# Fitting a nanobody to a bacterial HMA domain

The nanobody covers a patch of a bacterial HMA domain-containing protein where a helix lies beside a beta strand. The helix offers a mix of polar and hydrophobic side chains, while the strand carries tryptophan, valine and acidic residues.

Target: MATTHYKTNLKCNGCIAAVMPSLDAIEGLTAWEVDLASPEKELTAEINSEEVSEKIITAFSEAGYEASRK

Starting nanobody: EVQLVESGGGVVQPGGSLRLSCAASGFTASRHSMYWYRQAAGIERELIARIDTDDDIDYVDSVKGRFTISRDNSENTMYLQMNSLRAEDTGLYYCAALVYNYATDTVRGYWGQGTLVTVSS

A model of the two together, with the target as the first chain:
């Protein structure tokens, strides 16, 4: 298990709701949360392998948003 | 502990009705944005209805006029009344919530386990 952090372009609950199905589909993503106070709208994710990090980034892109690993 | 539990799914003929429930615990449902999604076999979950903190409601076009979202604040439960059901409405129905922690200014998404709706003749 590893804690990983991502810059995102999420701005609101509607944005988060839009990516939720794609995030839920990721095997190995065990928990996530979004820091709305951060200028980067940081997503923090608990992952069970490094491959999951790329799937998170892809999930954001498929939903029409962006994430990059910090 | 935040938990969402769906119920009310079942087998129904085309044109029939079902009422789904989403019992919430660990947070106050009326103070949070809550959502219904559905998932047909082999496709991603689709957002179909939302209810915001001011009871502002929105639906996707495919369910407008047939489905009605509501909340019962005394039971901390969200509902989806589904009328005029069609075969294409078959799938797993999930409720979801975005729950804020105002002390840390973070948001987490939570899902229920889903309830199956089958519309077949």
């Amino acid at each position: 298990m590893a804690t990983t952090h991502y810059k995102t372009n999420l701005k609101c609950n509607g944005c988060i709701a839009a990516v939720m199905p794609s995030l839920d589909a990721i095997e190995g993503l065990t928990a996530w949360e979004v820091d709305l106070a951060s200028p980067e709208k940081e997503l923090t994710a608990e992952i069970n392998s490094e491959e999951v990090s790329e799937k998170i980034i892809t999930a954001f892109s498929e939903a029409g948003y962006e994430a990059s690993r910090k | 502990e935040v938990q969402l539990v769906e119920s009310g799914g079942g087998v129904v003929q085309p044109g029939g009705s079902l009422r789904l429930s989403c019992a919430a615990s660990g947070f106050t449902a009326s103070r949070h944005s809550m959502y219904w999604y559905r998932q047909a076999a082999g496709i991603e979950r689709e957002l179909i209805a939302r209810i915001d903190t001011d009871d502002d409601i929105d639906y996707v076009d495919s369910v407008k006029g047939r489905f009605t979202i509501s909340r019962d604040n005394s039971e901390n439960t969200m509902y989806l009344q589904m009328n005029s059901l069609r075969a294409e409405d078959t799938g797993l129905y999930y409720c979801a919530a975005l729950v804020y922690n105002y002390a840390t200014d973070t948001v987490r998404g939570y899902w229920g386990q889903g309830t199956l709706v089958t519309v077949s003749s």

All structures and binding effects described here come from computer prediction, with nothing measured at the bench. Residues are numbered sequentially along each chain, without an antibody numbering scheme. Each trial mutates the incumbent, the best nanobody so far.

## Trial 1: L98W + V107F

In CDR3, L98 rests against target N13, I16 and M20, while V107 touches target I16 and forms a backbone hydrogen bond with target V34. What happens when both become aromatic?

Result: The pair is predicted to diminish binding greatly, so the starting design stays. No reliable bound arrangement emerges, possibly because one or both rings are too bulky to fit around target I16.

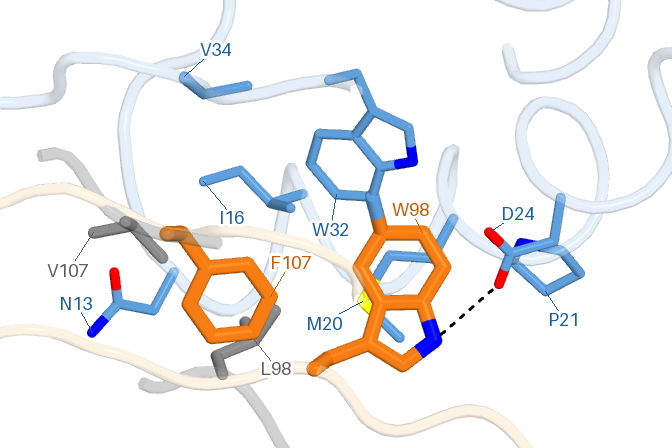
L98W and V107F near target N13, I16, M20 and V34, with old side chains gray, new ones orange and target residues blue. Throughout, dashed lines are the polar contacts of just the one model drawn; only those that persist from model to model count as bonds in the text.

## Trial 2: L98T + T106M

L98 meets target N13, I16 and M20, and T106 lies along target E33, V34 and D35. How do a smaller, polar residue at 98 and a longer one at 106 fare?

Result: They are predicted to boost binding, and both are carried forward. T98 gives up target M20, keeps N13 and I16, and hydrogen-bonds to N13. M106 covers the same strand residues as before, while framework E44 gains contact with target P21 and the S22 backbone. The new hydrogen bonds may help, but neither mutation can be credited alone.

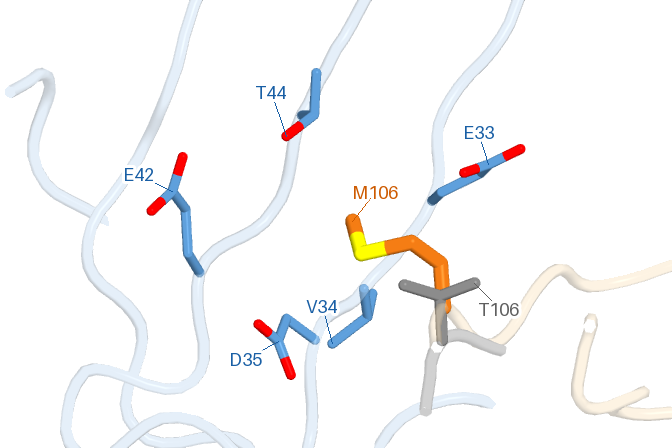
T106M beside target E33, V34 and D35.

## Trial 3: S33G + Y35W

In CDR1, S33 grazes target N13, while Y35 hydrogen-bonds to that residue's backbone and touches target A17. What if 33 shrinks and 35 grows?

Result: Binding is predicted to diminish, and the incumbent stands. G33 still grazes target N13. W35 spreads over target N13, G14 and A17 without the hydrogen bond, and binder E44 leaves target P21 and S22. Broader packing apparently fails to repay the lost polar contacts.

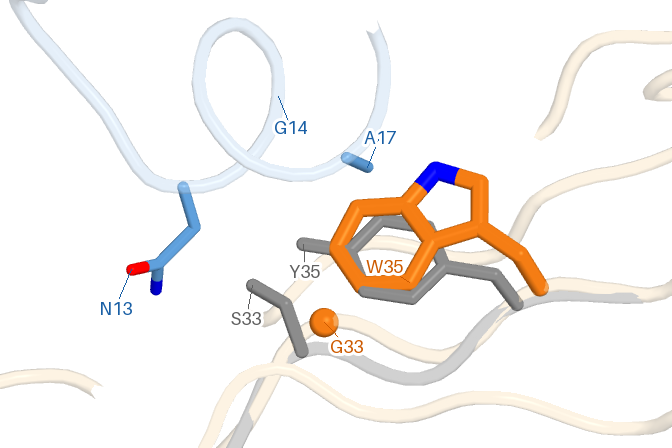
S33G and Y35W with target N13, G14 and A17.

## Trial 4: S33P + T98L + G109N

S33 brushes target N13, T98 hydrogen-bonds to it and touches target I16, and G109 skims target M20 and W32. What comes of replacing all three?

Result: This set is predicted to diminish binding and is dropped. P33 makes no lasting contact, L98 meets target I16, A17, M20 and W32, and N109 hydrogen-bonds to target D24 and W32. Binder Y35 and Y37 lose their hydrogen bonds to the helix backbone, which may outweigh those gains.

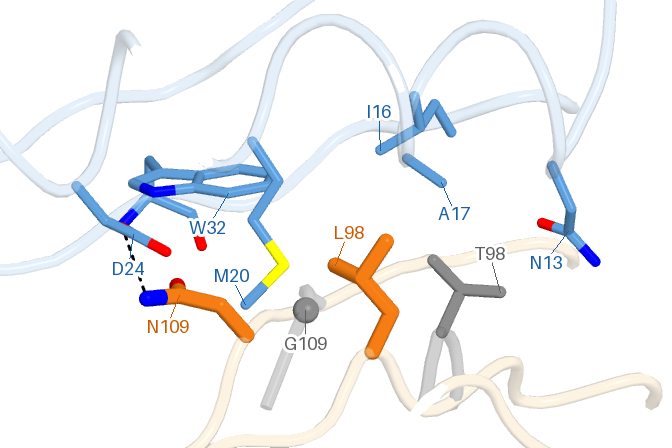
T98L and G109N among target I16, A17, M20, D24 and W32.

## Trial 5: T98D + R108K

T98 sits against target N13 and I16, and R108 against target E33. How does an acid at 98 combine with a different base at 108?

Result: The mutations are predicted to diminish binding, so neither is kept. The nanobody shifts, leaving D98 on target M20 and K108 still on target E33. New framework contacts form, but binder Y35 and Y37 again lose their bonds to the helix. A charge at 98 is probably ill suited to such hydrophobic neighbors.

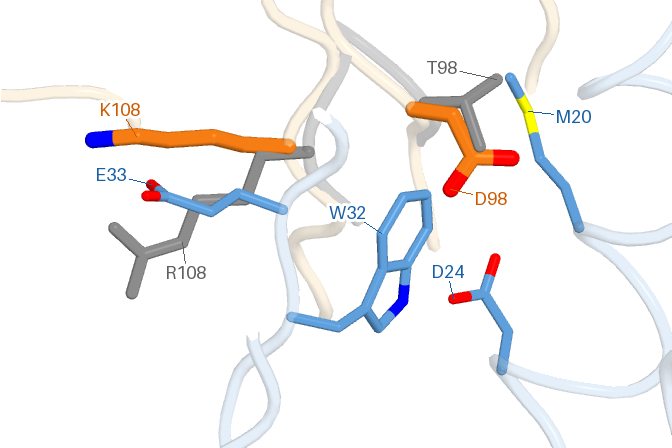
T98D and R108K near target M20 and E33, with the old binder overlaid on the new pose.

## Trial 6: M106L + R108N

M106 spans target E33, V34 and D35, and R108 also leans on target E33. What do shorter side chains do here?

Result: Shortening both is predicted to diminish binding, and the incumbent remains. L106 loses target V34. N108 keeps target E33 and hydrogen-bonds to the target W32 backbone, but binder E44 releases the helix. Reach along the strand may matter at either position.

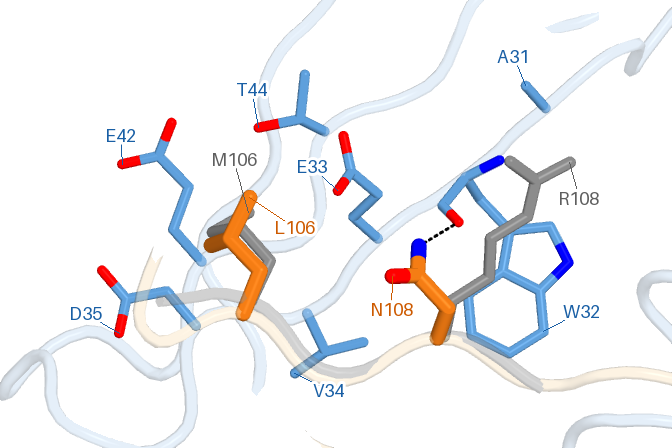
M106L and R108N along target W32, E33, V34 and D35.

## Trial 7: Y35S + V107L

Y35 engages target N13 and A17, while V107 touches target I16 and L36 and pairs with the target V34 backbone. What follows from removing the ring and lengthening the valine?

Result: Binding is predicted to diminish sharply, and the pair is discarded. The nanobody has no dependable placement. Serine is probably too short to reach the helix as tyrosine does, and leucine may suit the strand pairing less than beta-branched valine.

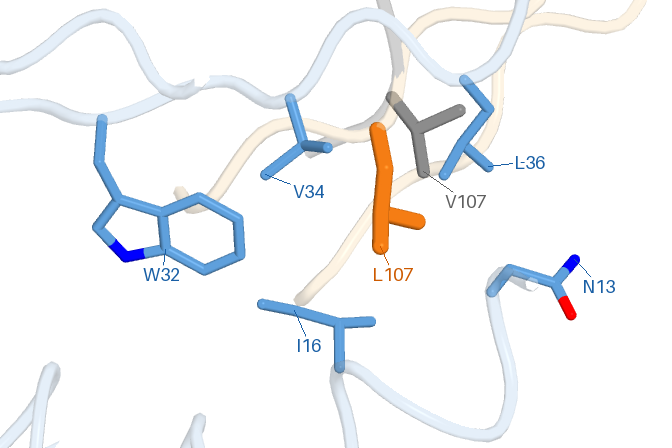
V107L near target I16, V34 and L36.

## Trial 8: R108F + G109R

R108 contacts target E33, and G109 lies at the fringe of target M20 and W32. What if arginine moves along one place, with phenylalanine taking its old spot?

Result: The exchange is predicted to diminish binding severely and is not kept. With no credible complex to inspect, one guess is that arginine crowds a space that glycine leaves clear.

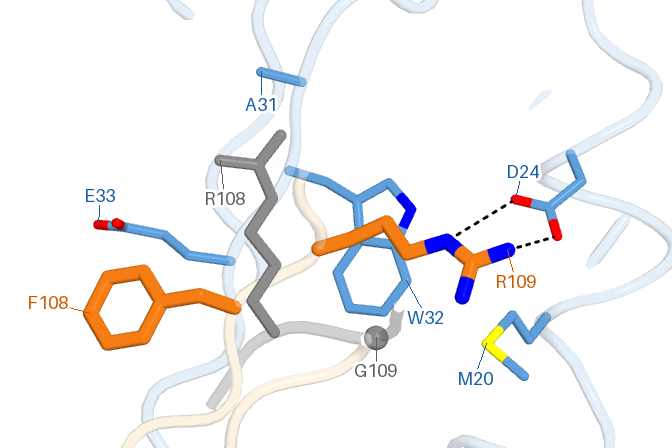
R108F and G109R with target M20, W32 and E33.

## Trial 9: G109A + Y110M

G109 has only glancing contact with target M20 and W32, as Y110 does with target M20. How do alanine and methionine compare?

Result: They are predicted to diminish binding, leaving the incumbent in place. A109 now nestles against target M20 and W32, while M110 stays peripheral. These contacts do not explain the loss, though the loop may need glycine's backbone freedom.

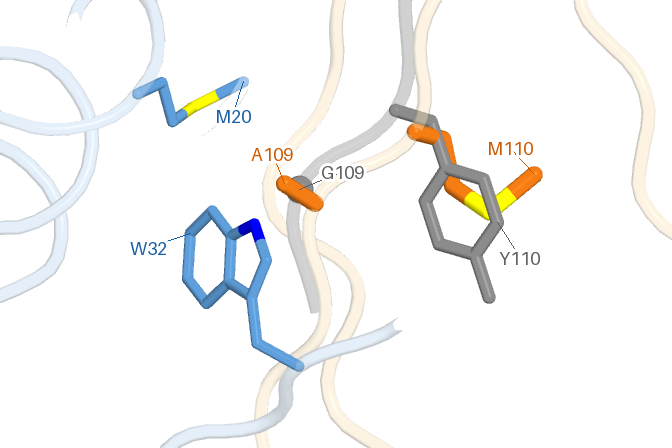
G109A and Y110M beside target M20 and W32.

## Trial 10: S33D + A103E + D105L

S33 lightly touches target N13, A103 has no stable target partner, and D105 just reaches target D35. What does redistributing negative charge around this rim do?

Result: The combination is predicted to boost binding and becomes the incumbent. D33 settles against target N13, E103 remains off the target, and L105 only brushes target D35. Closer packing at 33 could contribute, as could removing an acid near the acidic strand.

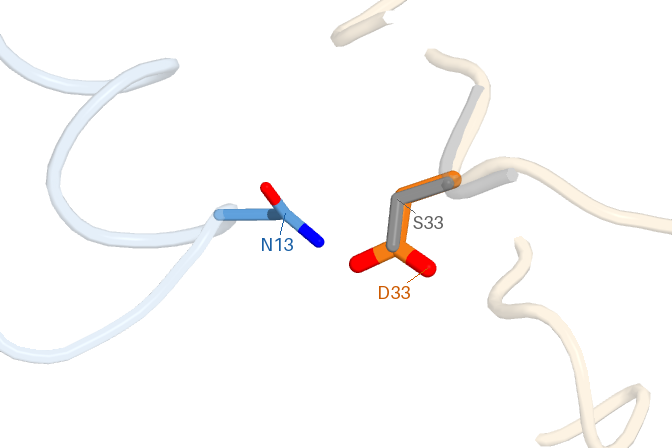
S33D next to target N13.

## Trial 11: T98L + M106T + G109N

T98 touches target N13 and I16, M106 covers target E33 through D35, and G109 skims target M20 and W32. What happens if 98 and 106 revert while 109 becomes asparagine?

Result: These mutations are predicted to diminish binding by a wide margin and are set aside. No trustworthy pose is found. Undoing trial 2 may compound the cost of replacing the glycine.

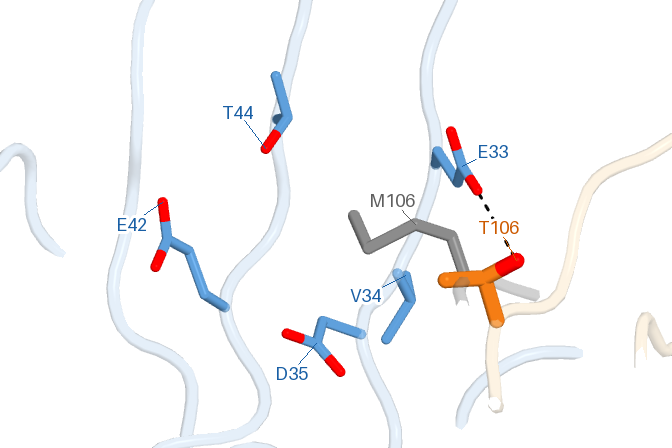
M106T alongside target E33, V34 and D35.

## Trial 12: A97M + T98L + V107M

A97 makes no persistent target contact, T98 meets target N13 and I16, and V107 meets target I16, V34 and L36. How does more hydrophobic bulk fare?

Result: It is predicted to diminish binding, so the incumbent holds. M97 stays off the target, L98 adds target M20, and M107 keeps valine's contacts. Binder D33 gains a hydrogen bond to target N13, but binder Y35 loses its own. The larger residues may nudge that tyrosine out of position.

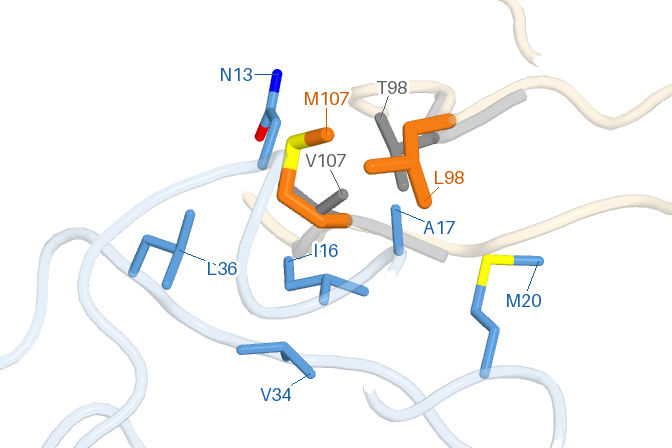
T98L and V107M among target N13, I16, M20, V34 and L36.

## Trial 13: M106K + G109L

M106 lies over target E33, V34 and D35, and G109 grazes target M20 and W32. What about lysine near the acids and leucine near the hydrophobic pair?

Result: Binding is predicted to diminish steeply, and neither mutation stays. No convincing complex forms. Crowding at 109 would fit the earlier trials, although lysine may also be a poor substitute for methionine's packing.

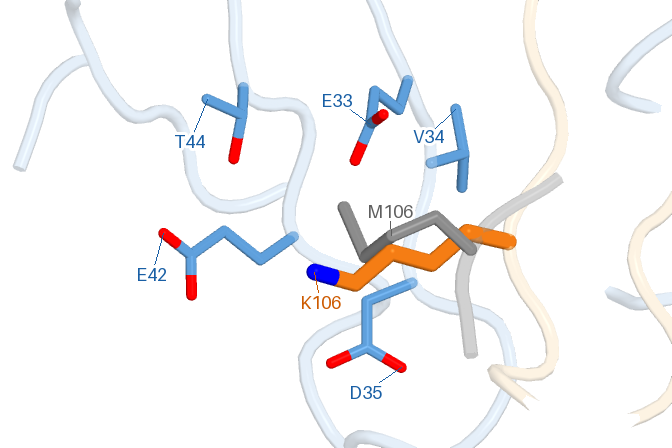
M106K near target E33, V34 and D35.

## Trial 14: R108D + Y110L

R108 rests on target E33, and Y110 scarcely reaches target M20. What is the effect of reversing the charge and replacing the ring with leucine?

Result: The pair is predicted to diminish binding and is left behind. L110 remains marginal, and binder T104 gains a hydrogen bond to target E33. However, D108 sits against that same acid, making repulsion a likely cost.

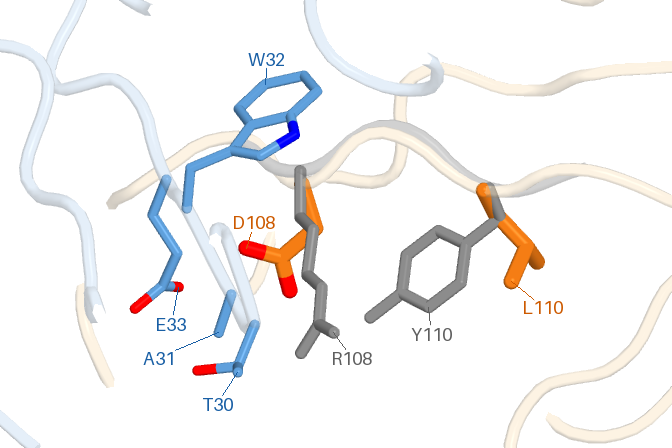
R108D and Y110L with target W32 and E33.

## Trial 15: A29I + H32N

Neither A29 nor H32, both in CDR1, is in regular contact with the target. What does changing them do?

Result: Together they are predicted to boost binding, and both join the incumbent. I29 and N32 also lack lasting target contacts, so direct interactions do not explain the gain. An effect on the shape of CDR1 is possible.

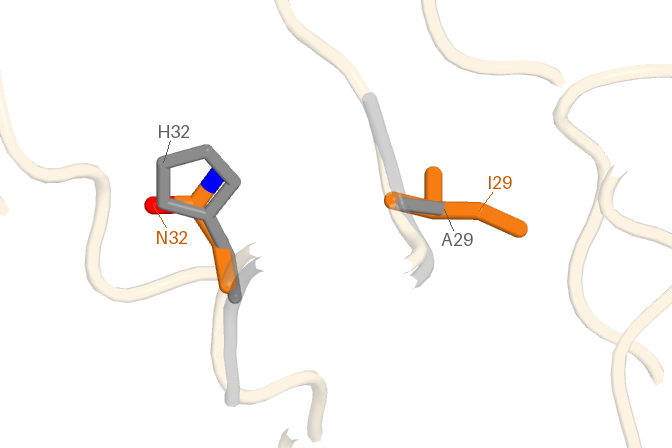
A29I and H32N, with no target residue close enough to draw.

## Trial 16: Y35F + R108A

Y35 hydrogen-bonds to the target N13 backbone and touches target A17, while R108 now forms a salt bridge with target E33. What if the tyrosine loses its hydroxyl and the arginine is cut back to alanine?

Result: Trimming both is predicted to diminish binding, and the incumbent is retained. F35 keeps only target A17, and A108 merely brushes target W32 and E33. Binder E44 leaves the helix, although binder R45 gains a salt bridge with target D24. The lost polar contacts probably account for the decline.

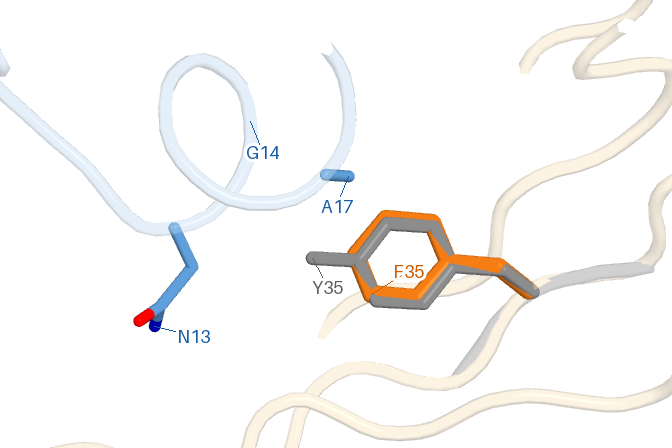
Y35F beside target N13, G14 and A17.

## The final design

The best design comes from trial 15 and carries A29I + H32N + S33D + L98T + A103E + D105L + T106M. These mutations are predicted to boost binding greatly over the start, and the interface is modelled with confidence.

Final nanobody: EVQLVESGGGVVQPGGSLRLSCAASGFTISRNDMYWYRQAAGIERELIARIDTDDDIDYVDSVKGRFTISRDNSENTMYLQMNSLRAEDTGLYYCAATVYNYETLMVRGYWGQGTLVTVSS

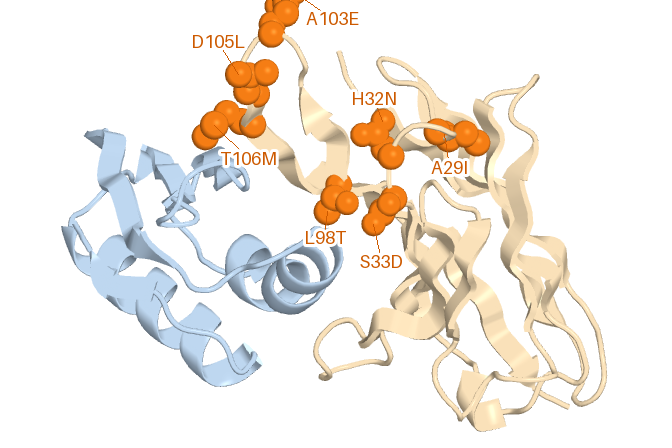
The whole final complex, with the target pale blue, the binder pale orange and side chains that differ from the start as orange spheres.

## What does this target want from a binder?

The predictions favor a binder that holds helix and strand together. Because mutations come in groups, each single-position preference is an inference.

On the helix, they favor tyrosines at binder 35 and 37, whose hydroxyls can reach the backbone of target N13 and A17. Small, uncharged T98 fits against target N13 and I16, with binder D33 alongside. Framework E44, R45 and W111, which like Y37 are never varied, cover the region around target P21.

On the strand, they favor long, nonpolar M106, compact V107 pairing with the target V34 backbone, and positive R108 against target E33. Glycine is preferred at 109, where every replacement tried belongs to a design with weaker predicted binding.

The predictions argue against aromatic bulk or an acid at binder 98, larger residues at 107 or 109, an acid at 108, and trading the tyrosines' hydrogen bonds for extra packing.